Interviewer: Which surface of the target does this antibody Fv cover? The target is a GST N-terminal domain-containing protein from the Terrabacteria group.

Target sequence: MEKQIKLYSNTGCSKCAMLKKWMAMKQIPYEELNISENEEARQNLLAKGYRQLPQIEIDGEIIEFEEYNDILKYV

Starting design: VH: QVQLVQSGAEVKKPGASVKVSCKASGYDFAESIMHWVRQAPGQGLEWMGYILPLFDIIKYNEKFRGKATMTSDTSASTAYMELSSLRSDDTAVYYCARGTFRQNALNYWGQGTTVTVSS VL: DIVMTQSPSTLSASVGDRVTITCKASQDIGFDLAWYQQKPGKAPKLLISDADRLQSGVPSRFSGSGSGTEFTLTISSLQPDDFATYFCQQDNDDYPTFGQGTKLEIK

Predicted complex (target, then binder):
């Protein structure tokens, strides 16, 4: 079963670029939701109580991670 | 068991340079962001920048751009900070510290390296 | 830069007292605030992240609260080990800044 993975980003976000590069290296597919260009995504993220970027949502839940490899526990 | 062990104290003359090391263990060094923070004598804490070793991505506090050069050696799990053209006001304790990727709250700190610049 | 202002700069208190330290941000930082304890000659120790998230191994007498621009660190019953300098730090904009510190001294 494929997981629904969403990556919330912003234009000019260096940590977002770092995470995207890591996700590509690990060949983990995701939908990018750039909140600079997507007001619905921005509102959804704020409604969930998150203001920092990047964020990863897997199957509707924002995950917590300290380092990149923690993400692998969810995929 | 995350540990950050820094190189020893340094005494330098104005105009010299110094390279401080921070050896990490107990976590994935390459994929974690390492920060550098300084504390002048009797003063507060000042963030200097961070490095992500995996992609060699570096962000400096602009105050220290040109003064500080951050590098890493992933094979040795060691971060470095070099300070050039030392002046007396570079006298401080320099810390390496690790935060989580998403947050810059610093949950693990090295013991600090005292750099003293005097004539 | 986001300026973090702590008050008071120095606080004198006795063992058993309830102590409150305030940190104000120059702009809305949501919940992106950390508190540190530092003893002389030692590295800072993270006490609280995300304004109120107590770190593992930190005594429960420490608590944090606040959001937006105003935050507090509370020690509910001061112990001898708690005499130290405390710093707040924001992490809202990927450019961390620290408050100037609050020195907590024995009365």
């Amino acid at each position: 079963m494929e997981k629904q993975i969403k990556l919330y980003s912003n234009t000019g976000c260096s940590k977002c670029a770092m995470l995207k590069k890591w996700m590509a290296m690990k060949q983990i597919p995701y939908e990018e939701l750039n909140i600079s260009e997507n007001e619905e995504a921005r509102q959804n993220l704020l409604a969930k109580g998150y203001r920092q970027l990047p964020q990863i949502e897997i199957d509707g839940e924002i995950i917590e991670f300290e380092e990149y490899n923690d993400i692998l526990k969810y995929v | 068991q995350v540990q950050l062990v820094q190189s020893g104290a340094e005494v330098k003359k104005p105009g010299a340079s110094v390279k401080v090391s921070c050896k990490a263990s107990g976590y994935d060094f390459a994929e974690s962001i390492m920060h550098w923070v300084r504390q002048a004598p009797g003063q507060g804490l000042e963030w200097m920048g961070y490095i992500l070793p995996l992609f060699d991505i570096i962000k400096y506090n602009e105050k220290f751009r040109g003064k500080a050069t951050m590098t890493s050696d992933t094979s040795a799990s060691t971060a470095y900070m070099e300070l050039s053209s030392l002046r007396s006001d570079d006298t401080a304790v320099y810390y390496c510290a690790r935060g989580t990727f998403r947050q810059n709250a610093l949950n693990y700190w090295g013991q600090g390296t005292t750099v003293t610049v005097s004539s | 830069d986001i300026v973090m202002t702590q008050s008071p700069s120095t606080l004198s208190a006795s063992v058993g007292d309830r102590v409150t330290i305030t940190c104000k941000a120059s702009q809305d930082i949501g919940f992106d605030l950390a508190w540190y304890q530092q003893k002389p000659g030692k590295a800072p120790k993270l006490l609280i992240s995300d304004a109120d998230r107590l770190q593992s191994g930190v005594p429960s007498r420490f608590s944090g609260s606040g959001s937006g621009t105003e935050f507090t660190l509370t020690i509910s019953s001061l112990q001898p080990d708690d005499f130290a300098t405390y710093f707040c730090q924001q992490d809202n904009d990927d450019y961390p800044t620290f408050g100037q510190g609050t020195k907590l001294e024995i009365k």

Designer: It covers a hydrophobic helical patch around target M18, W22 and M25, with S14 and K15 alongside, and reaches target Q55 and the stretch from I63 to N69. I call antibody residues heavy or light, numbered sequentially along each chain. Every structure and outcome here reflects a computed view of the interface, with no laboratory measurement behind it.

Interviewer: What happens with heavy F101L and light F31Y?

Designer: Predicted binding is improved, and both mutations are kept. In CDR-H3, heavy F101 rests against target Y68, whereas leucine also meets target F65 and E67, perhaps because a branched side chain fits better than a flat ring. Light Y31 gains contact with target R51, which also forms a salt bridge with light D50. Either mutation could be responsible.

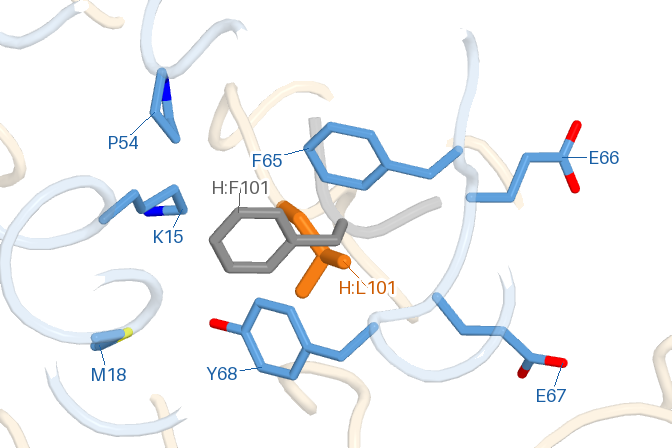
Heavy F101L is shown near target F65, E67 and Y68, with the old side chain gray, the new one orange and target residues blue. Only one of the repeated predictions is pictured each time, with dashes for its possible hydrogen bonds; the text goes by what most predictions agree on, which may be fewer bonds.

Interviewer: Building on that, what about heavy R102Q with light D91E?

Designer: Predicted binding is essentially unchanged, so neither is kept. Heavy Q102 retains hydrogen bonds to target Q55 and the P54 backbone, but gives up arginine's contacts with target Q52 and L53 and its bond to the F65 backbone. Light E91 hydrogen-bonds to target Q52, where aspartate has no steady partner. Gains and losses may cancel.

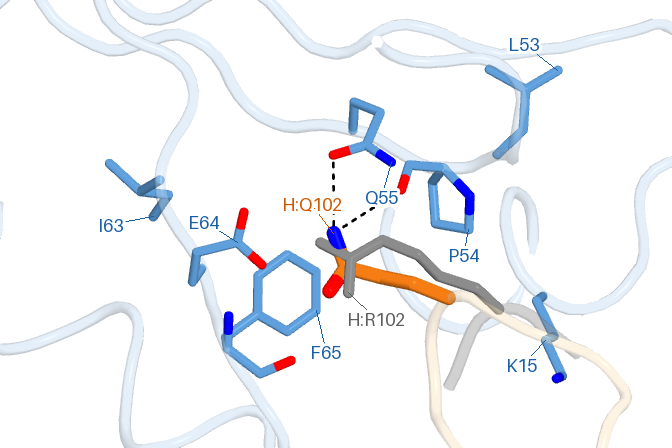
Heavy R102Q is shown with target L53, P54, Q55 and F65.

Interviewer: And heavy R102Q paired with heavy N104T?

Designer: Predicted affinity is higher, making this the best design so far. Glutamine again bonds to target Q55 and the P54 backbone while lying against F65, so those contacts need no positive charge. Heavy T104 loses asparagine's hydrogen bond to target K15 and only grazes the surface. The contacts don't explain the gain.

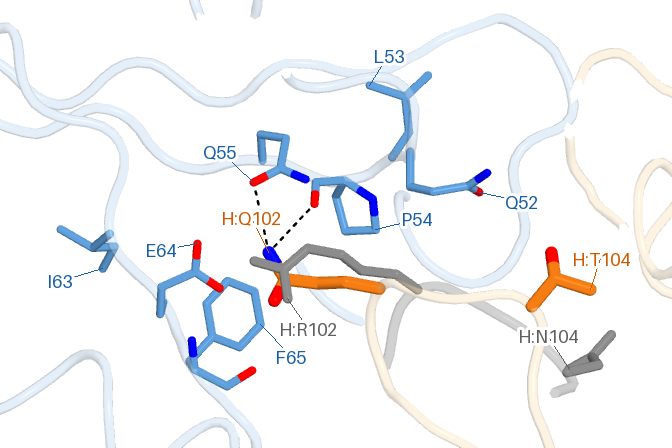
Heavy R102Q and N104T appear beside target Q52, P54, Q55 and F65.

Interviewer: How do heavy Y27R, Y50N and I57L fare?

Designer: Predicted binding is sharply reduced. Heavy L57 still meets target M18, but the small, polar heavy N50 loses tyrosine's contact with it, and heavy F55 comes away from target W22. Heavy position 27 contributes little contact in either form. Uncovering the methionine is a plausible cause, though this trial doesn't isolate it.

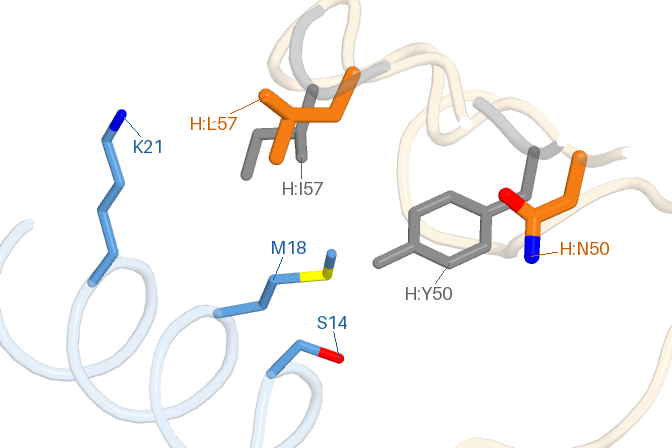
Heavy I57L and Y50N are drawn with target S14, M18 and K21.

Interviewer: What about heavy F55L with light D50G and D52K?

Designer: They are expected to hurt badly. The heavy F55 ring spans target K21, W22 and M25, while leucine reaches only M18 and K21. Light G50 loses hydrogen bonds to target R51 and Q52, and light K52 replaces R51's salt-bridge partner with a like charge. Both hydrophobic coverage and charge pairing probably suffer.

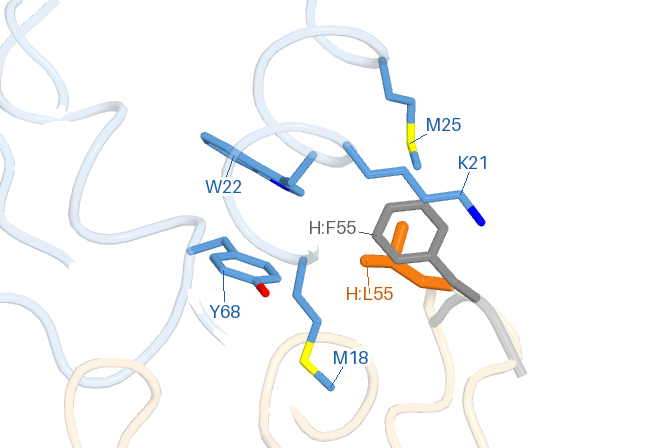
Heavy F55L is shown among target M18, K21, W22 and M25.

Interviewer: What comes of heavy E31G, heavy Q103E and light Y31F?

Designer: The predicted effect is positive, and all three carry forward. Glycine gives up heavy E31's hydrogen bonds to target W22, Y68 and N69, so those appear dispensable. Heavy E103 keeps a backbone hydrogen bond to target K15, light F31 still lies against target R51, and heavy R98 gains a salt bridge with target E67. Removing an acid near target E67 and adding one near K15 may suit the local charges, but the credit can't be divided.

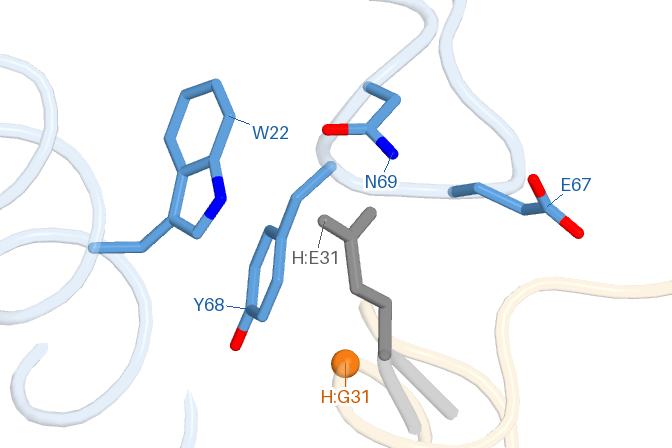
Heavy E31G appears with target W22, E67, Y68 and N69.

Interviewer: From that design, what do heavy E103R and light D91E do?

Designer: Predicted affinity is lower. In the best design so far, light D91 forms a salt bridge with target K15, and the heavy E103 backbone bonds to the same lysine. Both replacements bond to target Q52 instead, which seems a poor exchange for holding the lysine's charged tip.

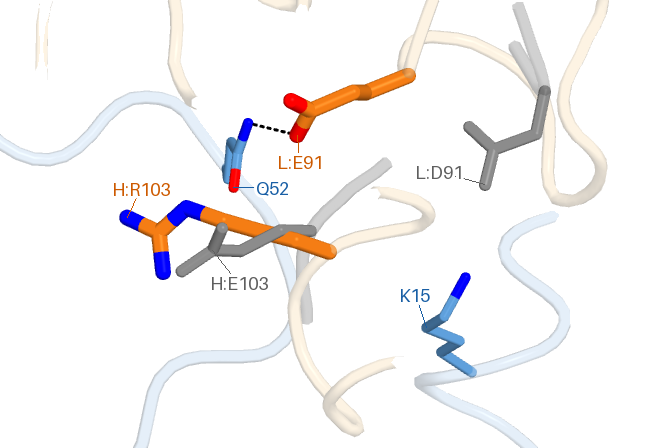
Heavy E103R and light D91E are shown with target K15 and Q52.

Interviewer: Suppose the mutations are heavy D28Y and L101V?

Designer: Predicted binding is reduced. Heavy Y28 keeps its backbone bond to target E67 and adds contact with N69. Heavy V101 retains leucine's neighbours and adds a backbone bond with target E66. The heavy E103 backbone releases target K15, although heavy T104 picks it up. These contacts offer no clear reason for the decline.

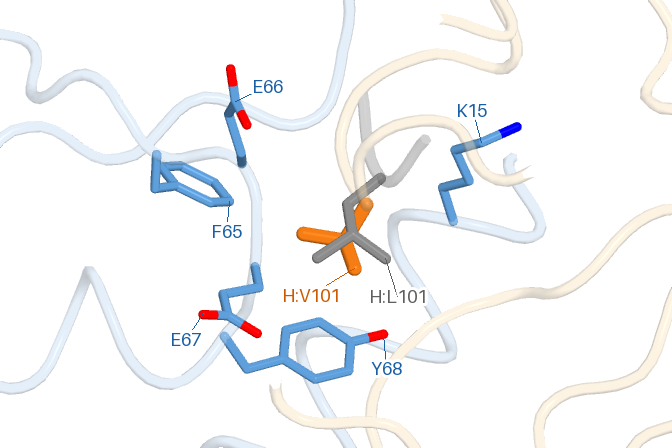
Heavy L101V is drawn beside target F65, E66, E67 and Y68.

Interviewer: How about heavy L52K with light D50E?

Designer: The predicted effect is strongly negative. Light E50 preserves aspartate's contacts, but heavy K52 hardly reaches target M18, which leucine rests against. Heavy I33 and Y50 also lose that methionine, and heavy F55 leaves target W22. A charge inside this hydrophobic cluster probably unsettles its neighbours.

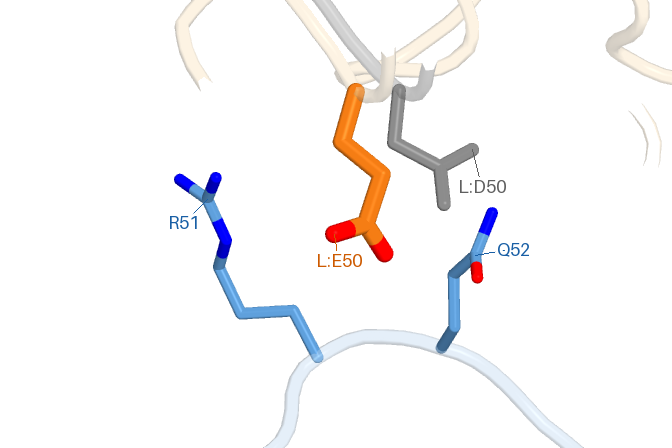
Light D50E is shown next to target R51 and Q52.

Interviewer: And light F31Y together with light D91E?

Designer: That pair is expected to hurt. Either ring at light 31 lies against target R51, but light E91 again trades the target K15 salt bridge for a hydrogen bond to Q52. Glutamate's extra length may misplace the charge. That would fit the earlier neutral trial with light D91E, where there is no steady bridge to lose.

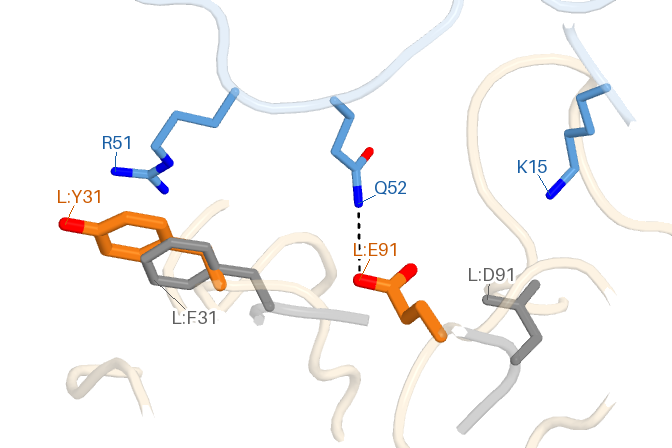
Light F31Y and D91E appear with target K15, R51 and Q52.

Interviewer: What if light F31Y comes with heavy A105G?

Designer: Predicted affinity stays about level, so the best design so far stands. Heavy 105 has no lasting target contact as alanine or glycine. Light Y31 meets target R51 just as phenylalanine does, with no evident gain from its hydroxyl.

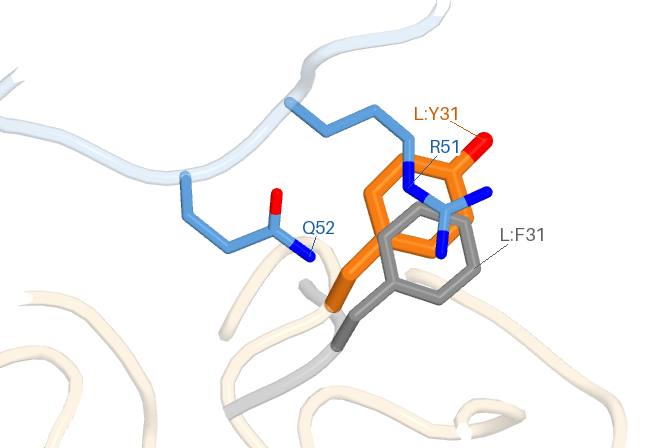
Light F31Y is drawn with target R51 and Q52.

Interviewer: And with heavy T104S alongside light F31Y?

Designer: Predicted binding is effectively unchanged, and neither is adopted. Heavy T104 only brushes target K15, so serine has little to lose by dropping that contact. The ring at light 31 stays against target R51.

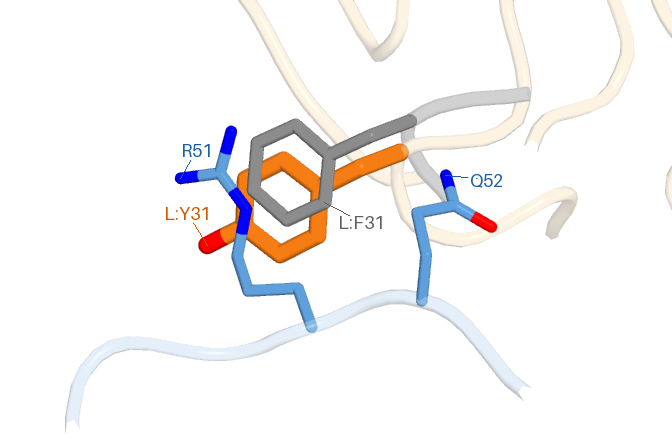
Target R51 and Q52 are shown beside light F31Y.

Interviewer: What do heavy Y50N and L54I give?

Designer: Much lower predicted affinity. Heavy N50 again loses target M18. Heavy L54 sits against target M25, whereas isoleucine, which branches closer to the backbone, only skims the patch. Both mutations thin the hydrophobic contact, and either may contribute.

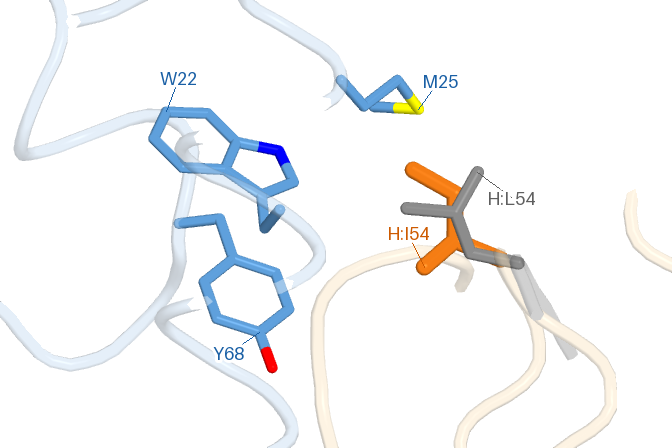
Heavy L54I appears near target W22, M25 and Y68.

Interviewer: How does heavy D56N with light F31Y compare?

Designer: The predicted effect is about neutral, so neither carries forward. Heavy 56 makes no steady target contact with or without its charge, despite sitting in CDR-H2. Light Y31 preserves the contact with target R51.

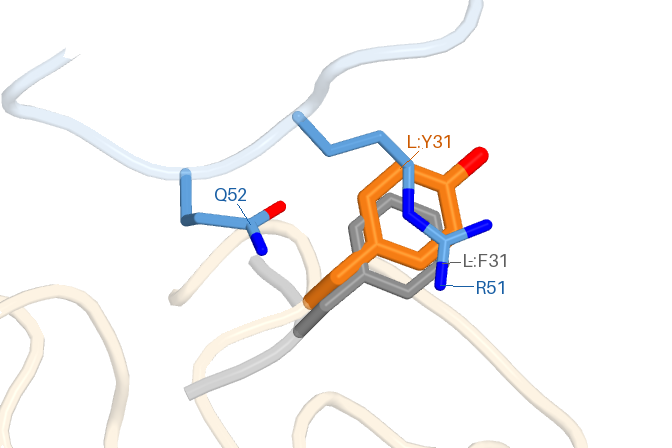
Light F31Y is pictured alongside target R51 and Q52.

Interviewer: What about heavy Y50L and light D94Q?

Designer: Predicted binding is greatly reduced. Heavy L50 scarcely reaches target M18, suggesting that hydrophobicity without tyrosine's reach is insufficient. Light Q94 loses aspartate's hydrogen bond to target S14, though heavy K59 supplies another, and heavy Q102 releases the target P54 backbone. The damage could come from either mutation.

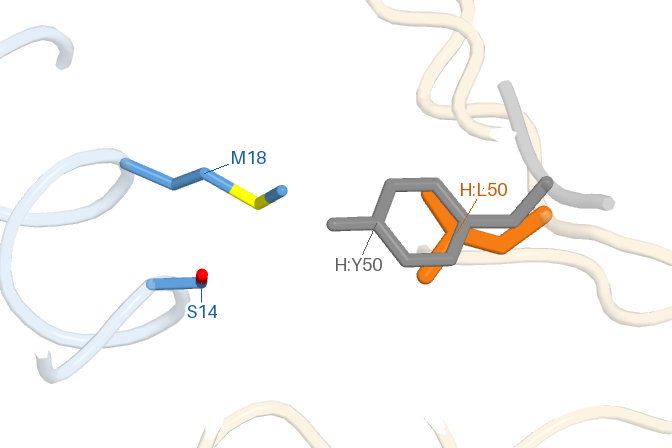
Heavy Y50L is shown with target S14 and M18.

Interviewer: What follows from heavy I33L, heavy E103R and light F31Y?

Designer: They are expected to hurt considerably. Yet heavy L33 keeps target M18 and adds K15, heavy R103 retains the backbone bond to target K15, and light Y31 stays against target R51. Light D50 does lose its backbone bond to that arginine. Repulsion between heavy R103 and target K15 is possible, but the contacts don't account for so large a drop.

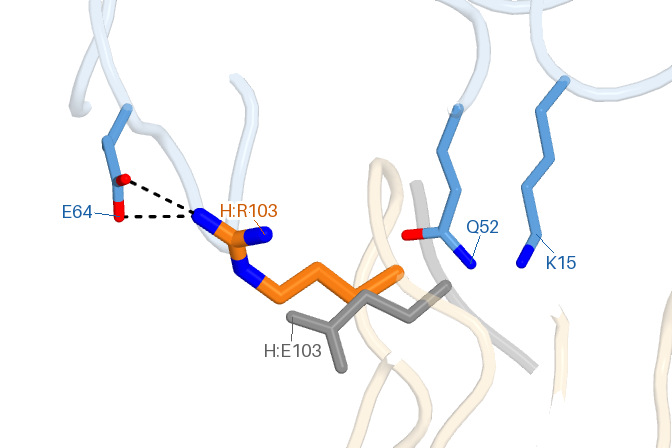
Heavy E103R is drawn near target K15, Q52 and E64.

Interviewer: And heavy F55Q with heavy L101Q?

Designer: Predicted affinity is far lower. Both glutamines make new hydrogen bonds, but heavy Q55 loses target W22 and M25, and heavy Q101 loses target F65. The salt bridges to target E67 and K15 also disappear. Added polar bonds apparently can't repay those losses.

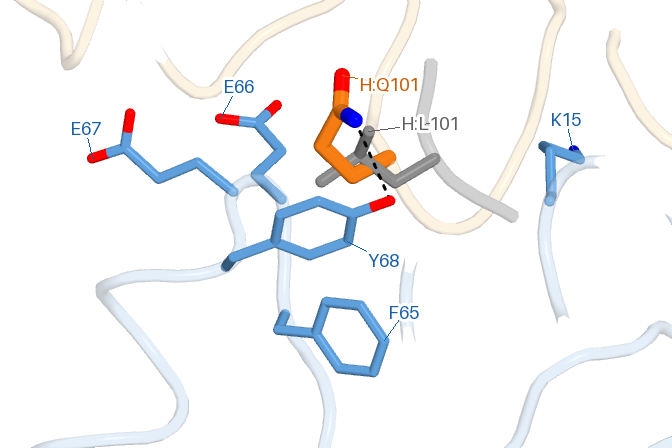
Heavy L101Q appears among target F65, E66, E67 and Y68.

Interviewer: What about heavy F55M and L101F at those same positions?

Designer: The predicted effect is negative, though less so than with the glutamines. Heavy M55 keeps the ring's partners and adds target M18 and Y68, while heavy F101 touches the same residues as leucine. Lost contacts therefore don't explain it. Methionine's flexibility or phenylalanine's bulk might.

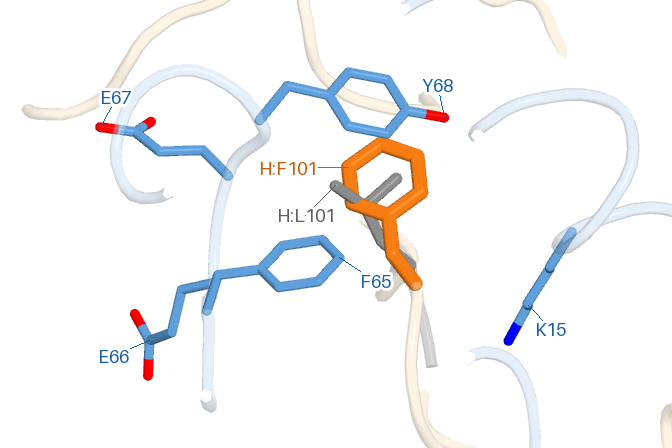
Heavy L101F is shown beside target F65, E66, E67 and Y68.

Interviewer: Which design is best overall?

Designer: The one from the sixth trial, whose predicted binding is greatly improved over the start. It carries heavy E31G, F101L, R102Q, Q103E and N104T, with light 31 back to its original phenylalanine.

Final design: VH: QVQLVQSGAEVKKPGASVKVSCKASGYDFAGSIMHWVRQAPGQGLEWMGYILPLFDIIKYNEKFRGKATMTSDTSASTAYMELSSLRSDDTAVYYCARGTLQETALNYWGQGTTVTVSS VL: DIVMTQSPSTLSASVGDRVTITCKASQDIGFDLAWYQQKPGKAPKLLISDADRLQSGVPSRFSGSGSGTEFTLTISSLQPDDFATYFCQQDNDDYPTFGQGTKLEIK

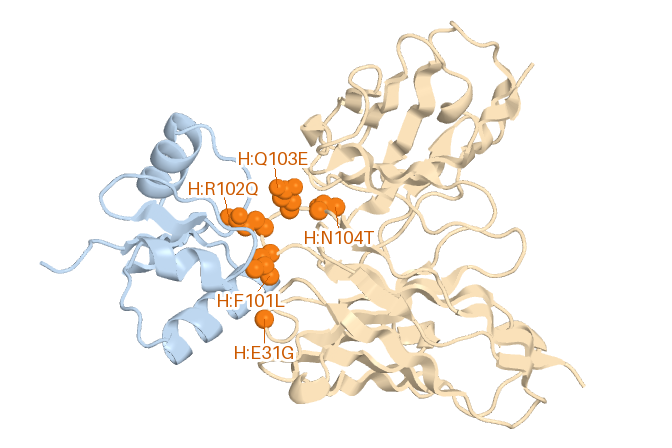
The whole final complex shows the target in pale blue and the binder in pale orange, with side chains that differ from the start as orange spheres.

Interviewer: So what does this target want from a binder?

Designer: The predictions favor close hydrophobic cover of the helical patch. Heavy I33, Y50, L52 and I57 surround target M18, heavy L54 meets target M25, and heavy F55 spans target K21, W22 and M25. In CDR-H3 they favor leucine at heavy 101 against target F65 and Y68, and glutamine at heavy 102 bonding to target Q55 and the P54 backbone.

Around that core, they favor complementary charges and hydrogen bonds: light D91 with target K15, light D52 with target R51, heavy R98 with target E67, and light D94 with target S14. Light 31 appears to accept phenylalanine or tyrosine, and heavy 56, 104 and 105 tolerate the conservative changes tried.

They argue against losing the rings at heavy 50 and 55, putting charged or small polar groups into the hydrophobic cluster, lengthening light D91 once it pairs with target K15, and placing positive charges near target K15 or R51. Because the mutations come in groups, each of these preferences remains an inference.